# Designing a minibinder against a four-helix bundle

The target is a four-helix bundle protein from Candidatus Kerfeldbacteria, or possibly one domain of it. The site is a mostly helical surface where aliphatic and aromatic side chains lie among polar and charged ones. The binder has 69 residues and meets this surface with two helices joined by a loop.

Target sequence: MKEFKNYKDLDIWKKSFAFGLMIFDLCKKIPDNSVNRVLINQIIRSVTSIAGNIAEGSGASTKKDFINYLNNARKSAIETDNWRVFIFKTNQIASSSKEMLKAKSEEIIRILTTIIKNSKK

Starting binder: SLEEDKAELGDLEAQFGRLVQEYNRLMDEMSDDDDDIDEDEKAKIQAALDKGIDLYDQIAAVMARIAAQ

The two are predicted to dock like this:
Amino acid sequence: MKEFKNYKDLDIWKKSFAFGLMIFDLCKKIPDNSVNRVLINQIIRSVTSIAGNIAEGSGASTKKDFINYLNNARKSAIETDNWRVFIFKTNQIASSSKEMLKAKSEEIIRILTTIIKNSKK
Amino acid sequence: SLEEDKAELGDLEAQFGRLVQEYNRLMDEMSDDDDDIDEDEKAKIQAALDKGIDLYDQIAAVMARIAAQ
């Protein structure tokens, strides 16, 4: 029997972690060149920060700290979405992968936005 | 020439790096706002993205020319 709840049980953490794995898979598929290495470095940094900030927020001792961590997670999700758009416009990506990644990115931003707004009520 | 193409590549790569730094700065400046991003900030971000795509395409073309030699 599990004795405690932790961030790994949060749906938003699970979605963000899975999205990070999808972004890692995307990065493996684009050509290895100097500009793509910059894009990869940027998007990996931002996508890993989504789940990282959610995990930190789940351990926050105050509502204010929780909201701050979730705002940082949302900022990272927005940064990831912008790097996703950049990669999609500069590299050949299968249409089904484009639609799936776009949908997941937008879903995460919407969920984080909702959690933050509800936490302020 | 190959020397000219390599010099052009280096210059474009430096421009690309500076653009990425500017993009990151613009995104950091918007992190404090719980309200909608204002239209001037949105326009700056879009312009940086568009310029980045153009630089990427130029770099790819120069790399292709170098590889063909």

None of these binders has been made or assayed, so all structures and outcomes are predictions. Every replacement is in the binder, and each mutant is built on the running best and compared with it.

## The contact faces of the two helices

The first mutant is Val20Ala, in helix 1, where the valine rests against target Val38, Gln42 and Trp83. It is predicted to be strongly deleterious and is dropped. No reliable bound arrangement emerges, probably because alanine is too short to reach these neighbours.

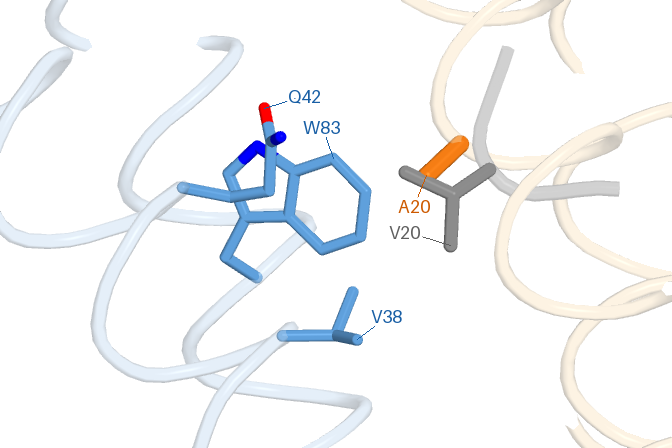
Val20Ala beside target Val38, Gln42 and Trp83, with the old side chain gray, the new one orange and target residues blue. Each close-up shows one of several predicted models, with close polar atoms joined by dashes; the text counts only contacts that most of the models share.

In helix 2, Tyr56Trp replaces a ring that contacts target Val35, Asn36, Leu39 and Thr90 and hydrogen-bonds to Asn36 and Asn91. This mutant ranks far lower and cannot be placed with confidence. The indole may be too bulky for the space.

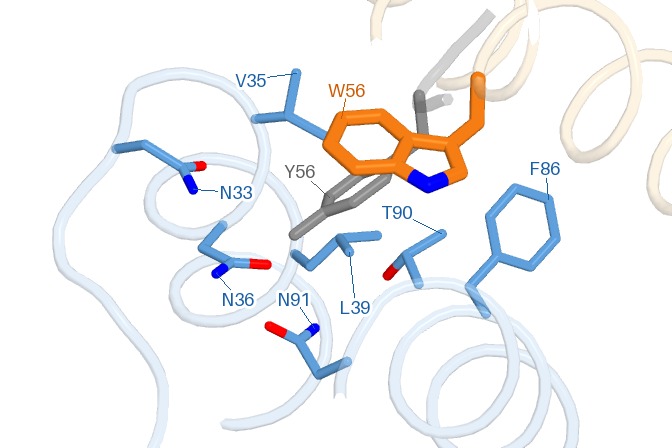
Tyr56Trp among target Val35, Asn36, Leu39, Thr90 and Asn91.

Tyr56Leu exchanges the same hydrogen-bonding ring for a smaller aliphatic group. The modelled interaction gets stronger, making this the running best. Leucine lies against target Phe86, Lys89 and Thr90, while binder Asp57 gains a salt bridge to Lys89 and binder Asp34 loses one to target Lys120. The new packing and charge pairing plausibly outweigh the lost polar bonds.

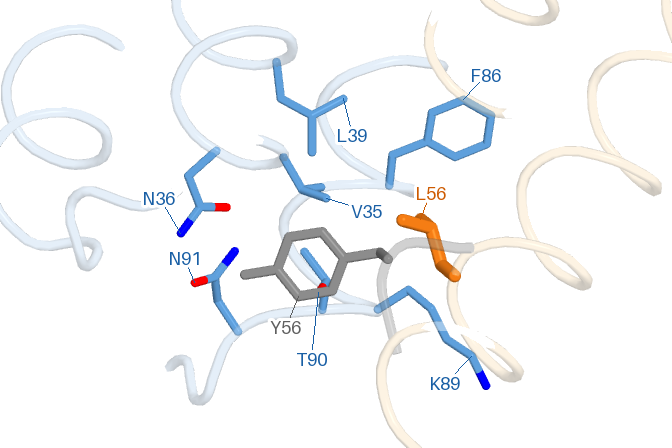
Tyr56Leu with target Asn36, Phe86, Lys89, Thr90 and Asn91.

## The loop and the edge of helix 2

Asp34Gln removes the charge from a loop residue that only grazes target Arg74. The calculation favors it, and it is kept. Glutamine is just as marginal a partner for Arg74, so its contacts do not explain the gain.

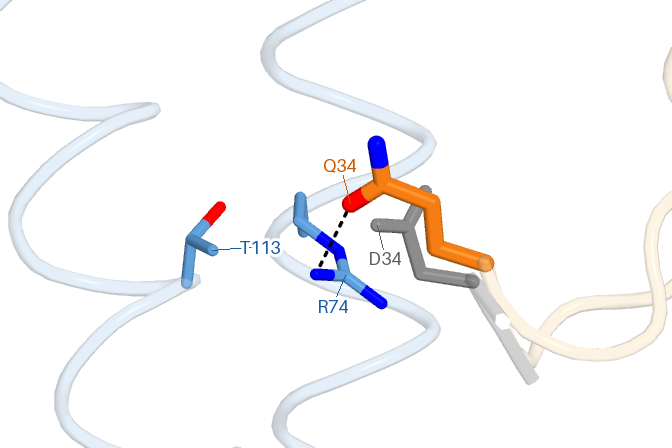
Asp34Gln near target Arg74 and Thr113.

The next mutant combines Ile37Val in the loop with Ala60Lys in helix 2, neither old residue having a steady target contact. It ranks higher, and both replacements are carried forward. Lys60 hydrogen-bonds to the backbone of target Lys89, Val37 still has no lasting contact, and binder Asp33 gains a salt bridge to target Arg74. These bonds may help, but neither replacement is tested alone.

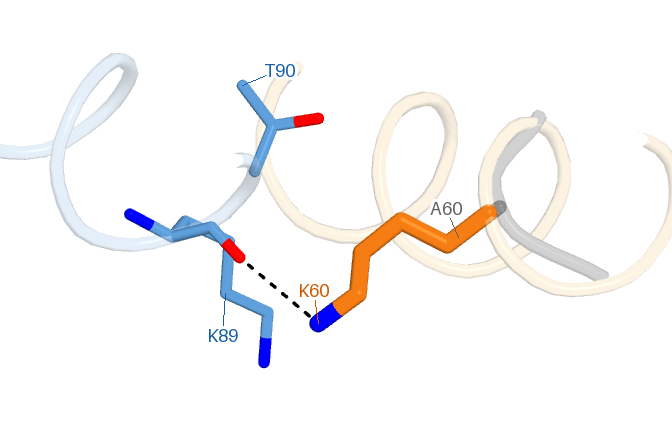
Ala60Lys beside target Lys89 and Thr90.

## Around target Gln42, Asn82 and Trp83

Val20Lys, Asn24Arg and Leu56Tyr come together. Beforehand, the valine touches target Val38, Gln42 and Trp83, the asparagine hydrogen-bonds to Gln42, and the leucine meets target Phe86 and Lys89. The result is a much poorer predicted binder with no dependable placement. Long cationic side chains near target Arg45 could cause crowding and repulsion, although the three effects cannot be separated.

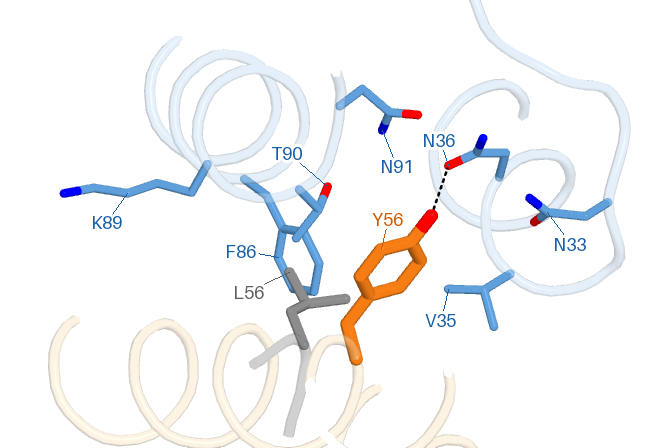
Leu56Tyr with target Val35, Asn36, Phe86 and Lys89.

Tyr23Phe is paired with Leu49Val. The helix 1 tyrosine lies against target Asn82 and Trp83 and hydrogen-bonds to Asn82, while the helix 2 leucine covers target Asn82 and Phe86. The pair is strongly disfavored. Phenylalanine retains ring contacts but lacks the hydrogen bond, and the shorter valine scarcely reaches its partners. Either loss could matter.

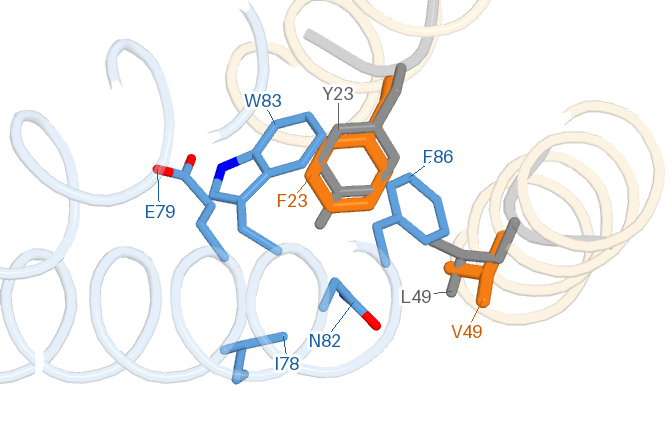
Tyr23Phe and Leu49Val facing target Glu79, Asn82, Trp83 and Phe86.

Tyr23Phe appears again, now with Leu26Arg and Asp28Asn in the same helix. The tyrosine bonds to target Asn82, the leucine has no regular partner, and the aspartate brushes target Lys75. The modelled interaction gets far weaker, and no trustworthy complex is found. Both Phe23 mutants lack the hydroxyl, which suggests, without proving, that a polar tip is useful here.

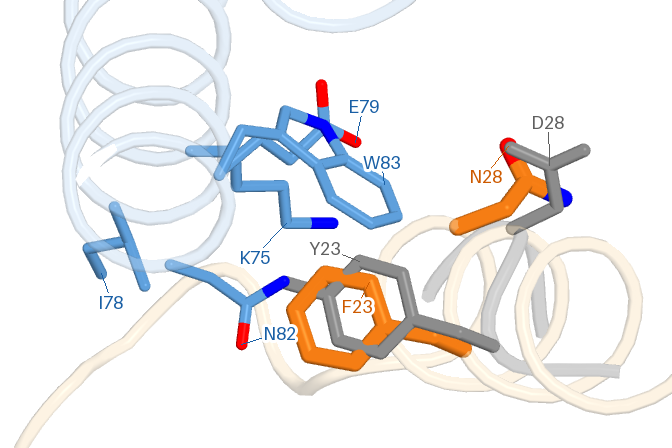
Tyr23Phe and Asp28Asn near target Lys75, Glu79, Asn82 and Trp83.

## Helix 2 against target Lys89 and Thr90

Asp57Phe replaces the carboxylate that forms a salt bridge with target Lys89. It ranks far lower and is discarded. The ring hardly meets Lys89, and binder Leu56 also loses contact with that lysine. With these neighbours, phenylalanine seems to give up a charge pair for little packing in return.

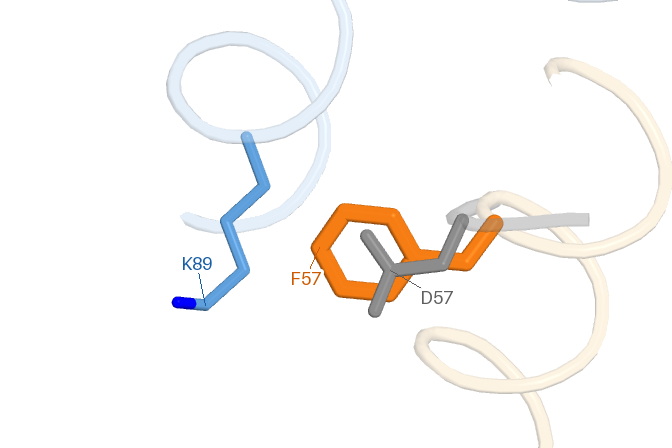
Asp57Phe beside target Lys89.

Leu56Tyr, Asp57Phe and Lys60Arg together replace residues that engage target Lys89 through packing, a salt bridge and a bond to its backbone, respectively. The combination is predicted to be beneficial and becomes the running best. Tyr56 contacts target Val35, Asn36, Leu39, Phe86 and Thr90 and recovers its hydrogen bonds to Asn36 and Asn91. Phe57 rests on target Thr90, while Arg60 skims target Asn33 and Val35.

Thus a replacement disfavored alone can belong to a favored set. Perhaps the salt bridge matters less once tyrosine anchors the helix through other partners.

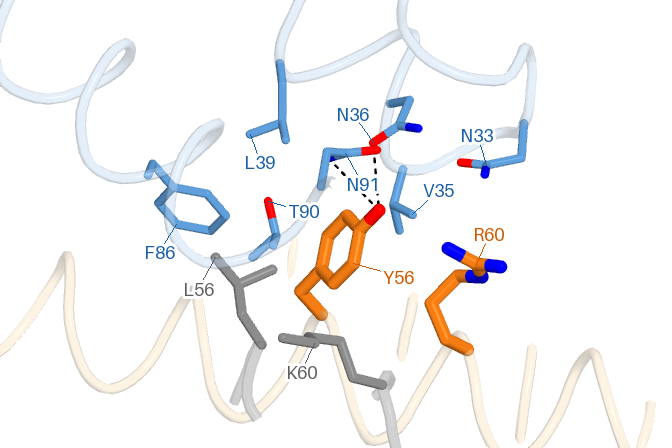
Leu56Tyr and Lys60Arg with target Asn33, Val35, Asn36, Thr90 and Asn91.

## Across the middle of the interface

Val20Glu introduces a charge where valine now touches target Gln42 and Trp83. It is predicted to be neutral, so valine stays. Glutamate contacts target Val38 and Gln42 and hydrogen-bonds to the latter. Unlike alanine, it can apparently compensate for valine with its methylene groups and polar end.

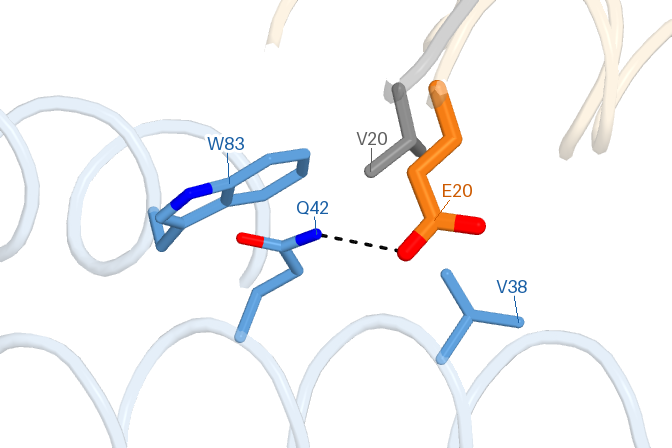
Val20Glu among target Val38, Gln42 and Trp83.

Ile53Leu moves the branch point of a helix 2 side chain seated on target Phe86, Lys89 and Thr90. The mutant ranks about the same and is not adopted. Leucine keeps Phe86 and Lys89 as partners, which seems sufficient for a side chain of this size.

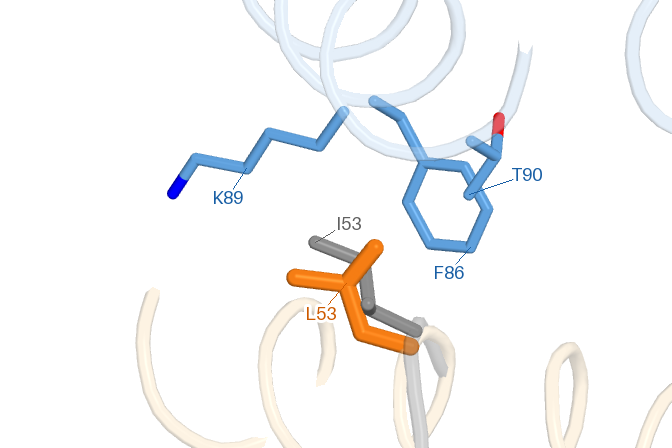
Ile53Leu against target Phe86, Lys89 and Thr90.

Tyr23Lys, Asn24Thr and Gln34Trp form the next mutant. The tyrosine contacts target Glu79, Asn82 and Trp83, the asparagine hydrogen-bonds to target Gln42 and Arg45, and the glutamine now bonds to target Arg74. The modelled interaction is essentially unchanged, and the running best stands. Lysine preserves the Asn82 hydrogen bond and Trp83 contact, threonine keeps the Gln42 bond, and tryptophan settles on target Ile78. Retaining those polar links may be why such different side chains are tolerated.

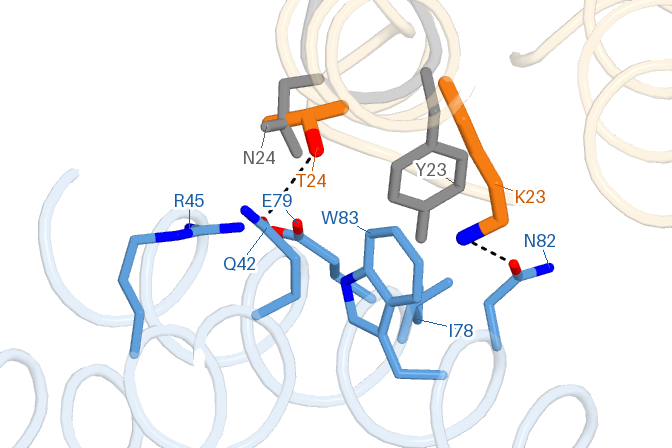
Tyr23Lys and Asn24Thr near target Gln42, Arg45, Asn82 and Trp83.

Ile53Val trims a carbon from the residue facing target Phe86, Lys89 and Thr90. It is a poorer predicted binder. Valine has the same partners but may fit them less snugly, and binder Met27 loses a backbone hydrogen bond with target Lys75.

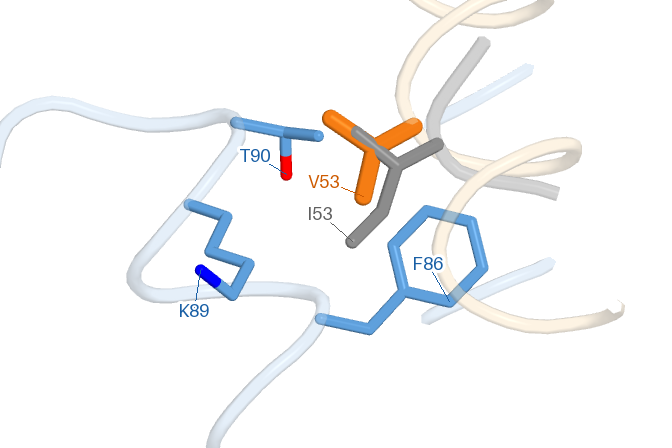
Ile53Val against target Phe86, Lys89 and Thr90.

Met27Glu alters that helix 1 methionine, which also lies across target Ile78 and Glu79. The calculation strongly disfavors it and gives no settled binding mode. A likely cause is the exchange of nonpolar packing for a negative charge beside Glu79.

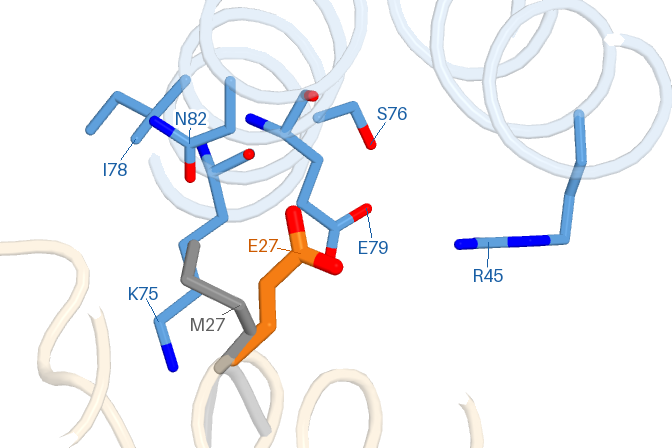
Met27Glu, overlaid on the earlier design's pose, near target Lys75, Ile78 and Glu79.

## The patches at target Val35 and Phe86

Ile53Met and Ile59Gln replace helix 2 isoleucines, the first touching target Phe86, Lys89 and Thr90 and the second target Val35. The mutant ranks far lower, and its position on the target is uncertain. Methionine's flexibility, glutamine's polarity or both may undermine the nonpolar face.

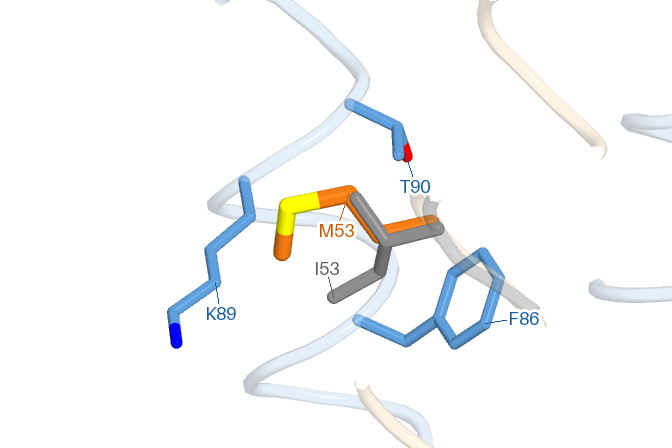
Ile53Met, overlaid on the earlier design's pose, with target Phe86, Lys89 and Thr90.

Glu13Asn in helix 1 accompanies Gly52Ala in helix 2. The glutamate hydrogen-bonds to target Ser34, and the glycine makes only faint contact with target Phe86. Together they are predicted to be deleterious. Alanine reaches Phe86, but asparagine finds no steady partner, so the added packing may not repay the lost bond.

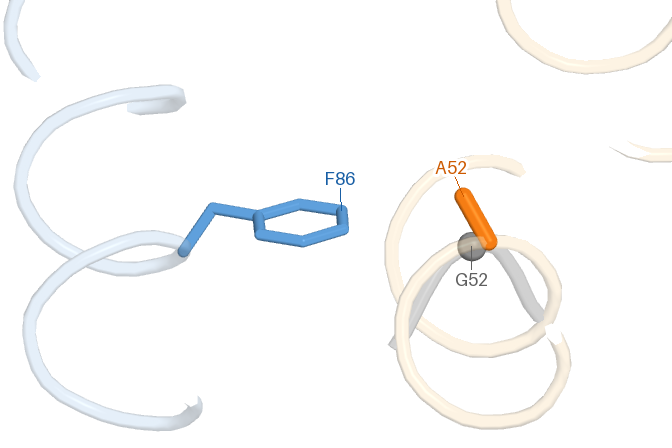
Gly52Ala beside target Phe86.

Arg60Tyr places a ring where arginine lightly touches target Asn33 and Val35. The modelled interaction gets much weaker, with no convincing bound structure. Arginine's sparse contacts do not account for so large an effect.

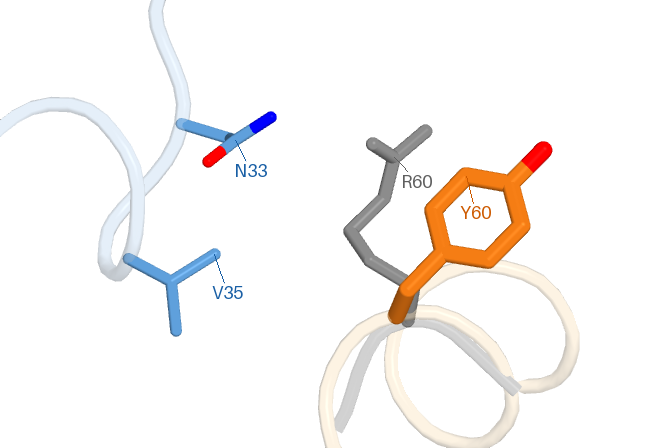
Arg60Tyr, overlaid on the earlier design's pose, near target Asn33 and Val35.

Leu49Pro changes a helix 2 residue that leans on target Asn82. It is a far poorer predicted binder. Proline makes only glancing contact with target Asn82 and Phe86 and, lacking a backbone NH, probably disturbs the helix.

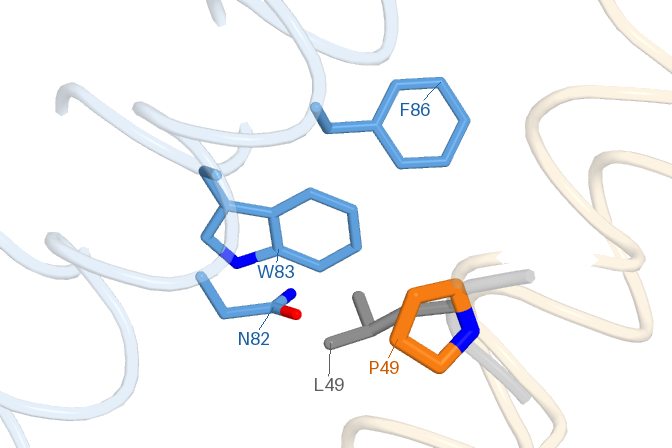
Leu49Pro near target Asn82, Trp83 and Phe86.

## The interface as a whole

The overall best is the design produced by Leu56Tyr, Asp57Phe and Lys60Arg. It ranks far above the start and has a confidently predicted interface. Its net replacements are Asp34Gln, Ile37Val, Asp57Phe and Ala60Arg.

Final binder: SLEEDKAELGDLEAQFGRLVQEYNRLMDEMSDDQDDVDEDEKAKIQAALDKGIDLYFQIRAVMARIAAQ

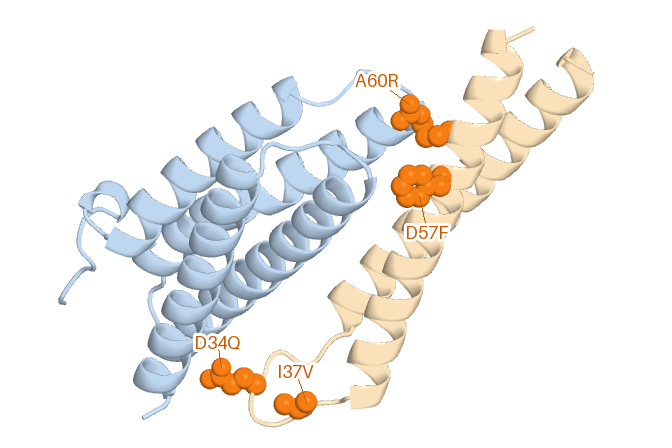
The final complex, with the target pale blue, the binder pale orange and side chains that differ from the start as orange spheres.

The predictions favor a nonpolar face interspersed with hydrogen bonds. On binder helix 1, they favor more reach than alanine at position 20 (valine or glutamate), a donor to target Asn82 at position 23, and methionine over glutamate at position 27. Binder Phe16, never varied, covers target Val35, Val38 and Phe86, while binder Glu13 and Asn24 bond to target Ser34 and Gln42, respectively.

On helix 2, they favor leucine at 49, isoleucine or leucine at 53, and probably a nonpolar residue at 59. Positions 56, 57 and 60 are best chosen as a set: leucine, aspartate and lysine engage target Lys89, but tyrosine, phenylalanine and arginine rank higher. The calculations argue against shrinking position 20 or 53, and against tryptophan at 56, tyrosine at 60 and proline at 49.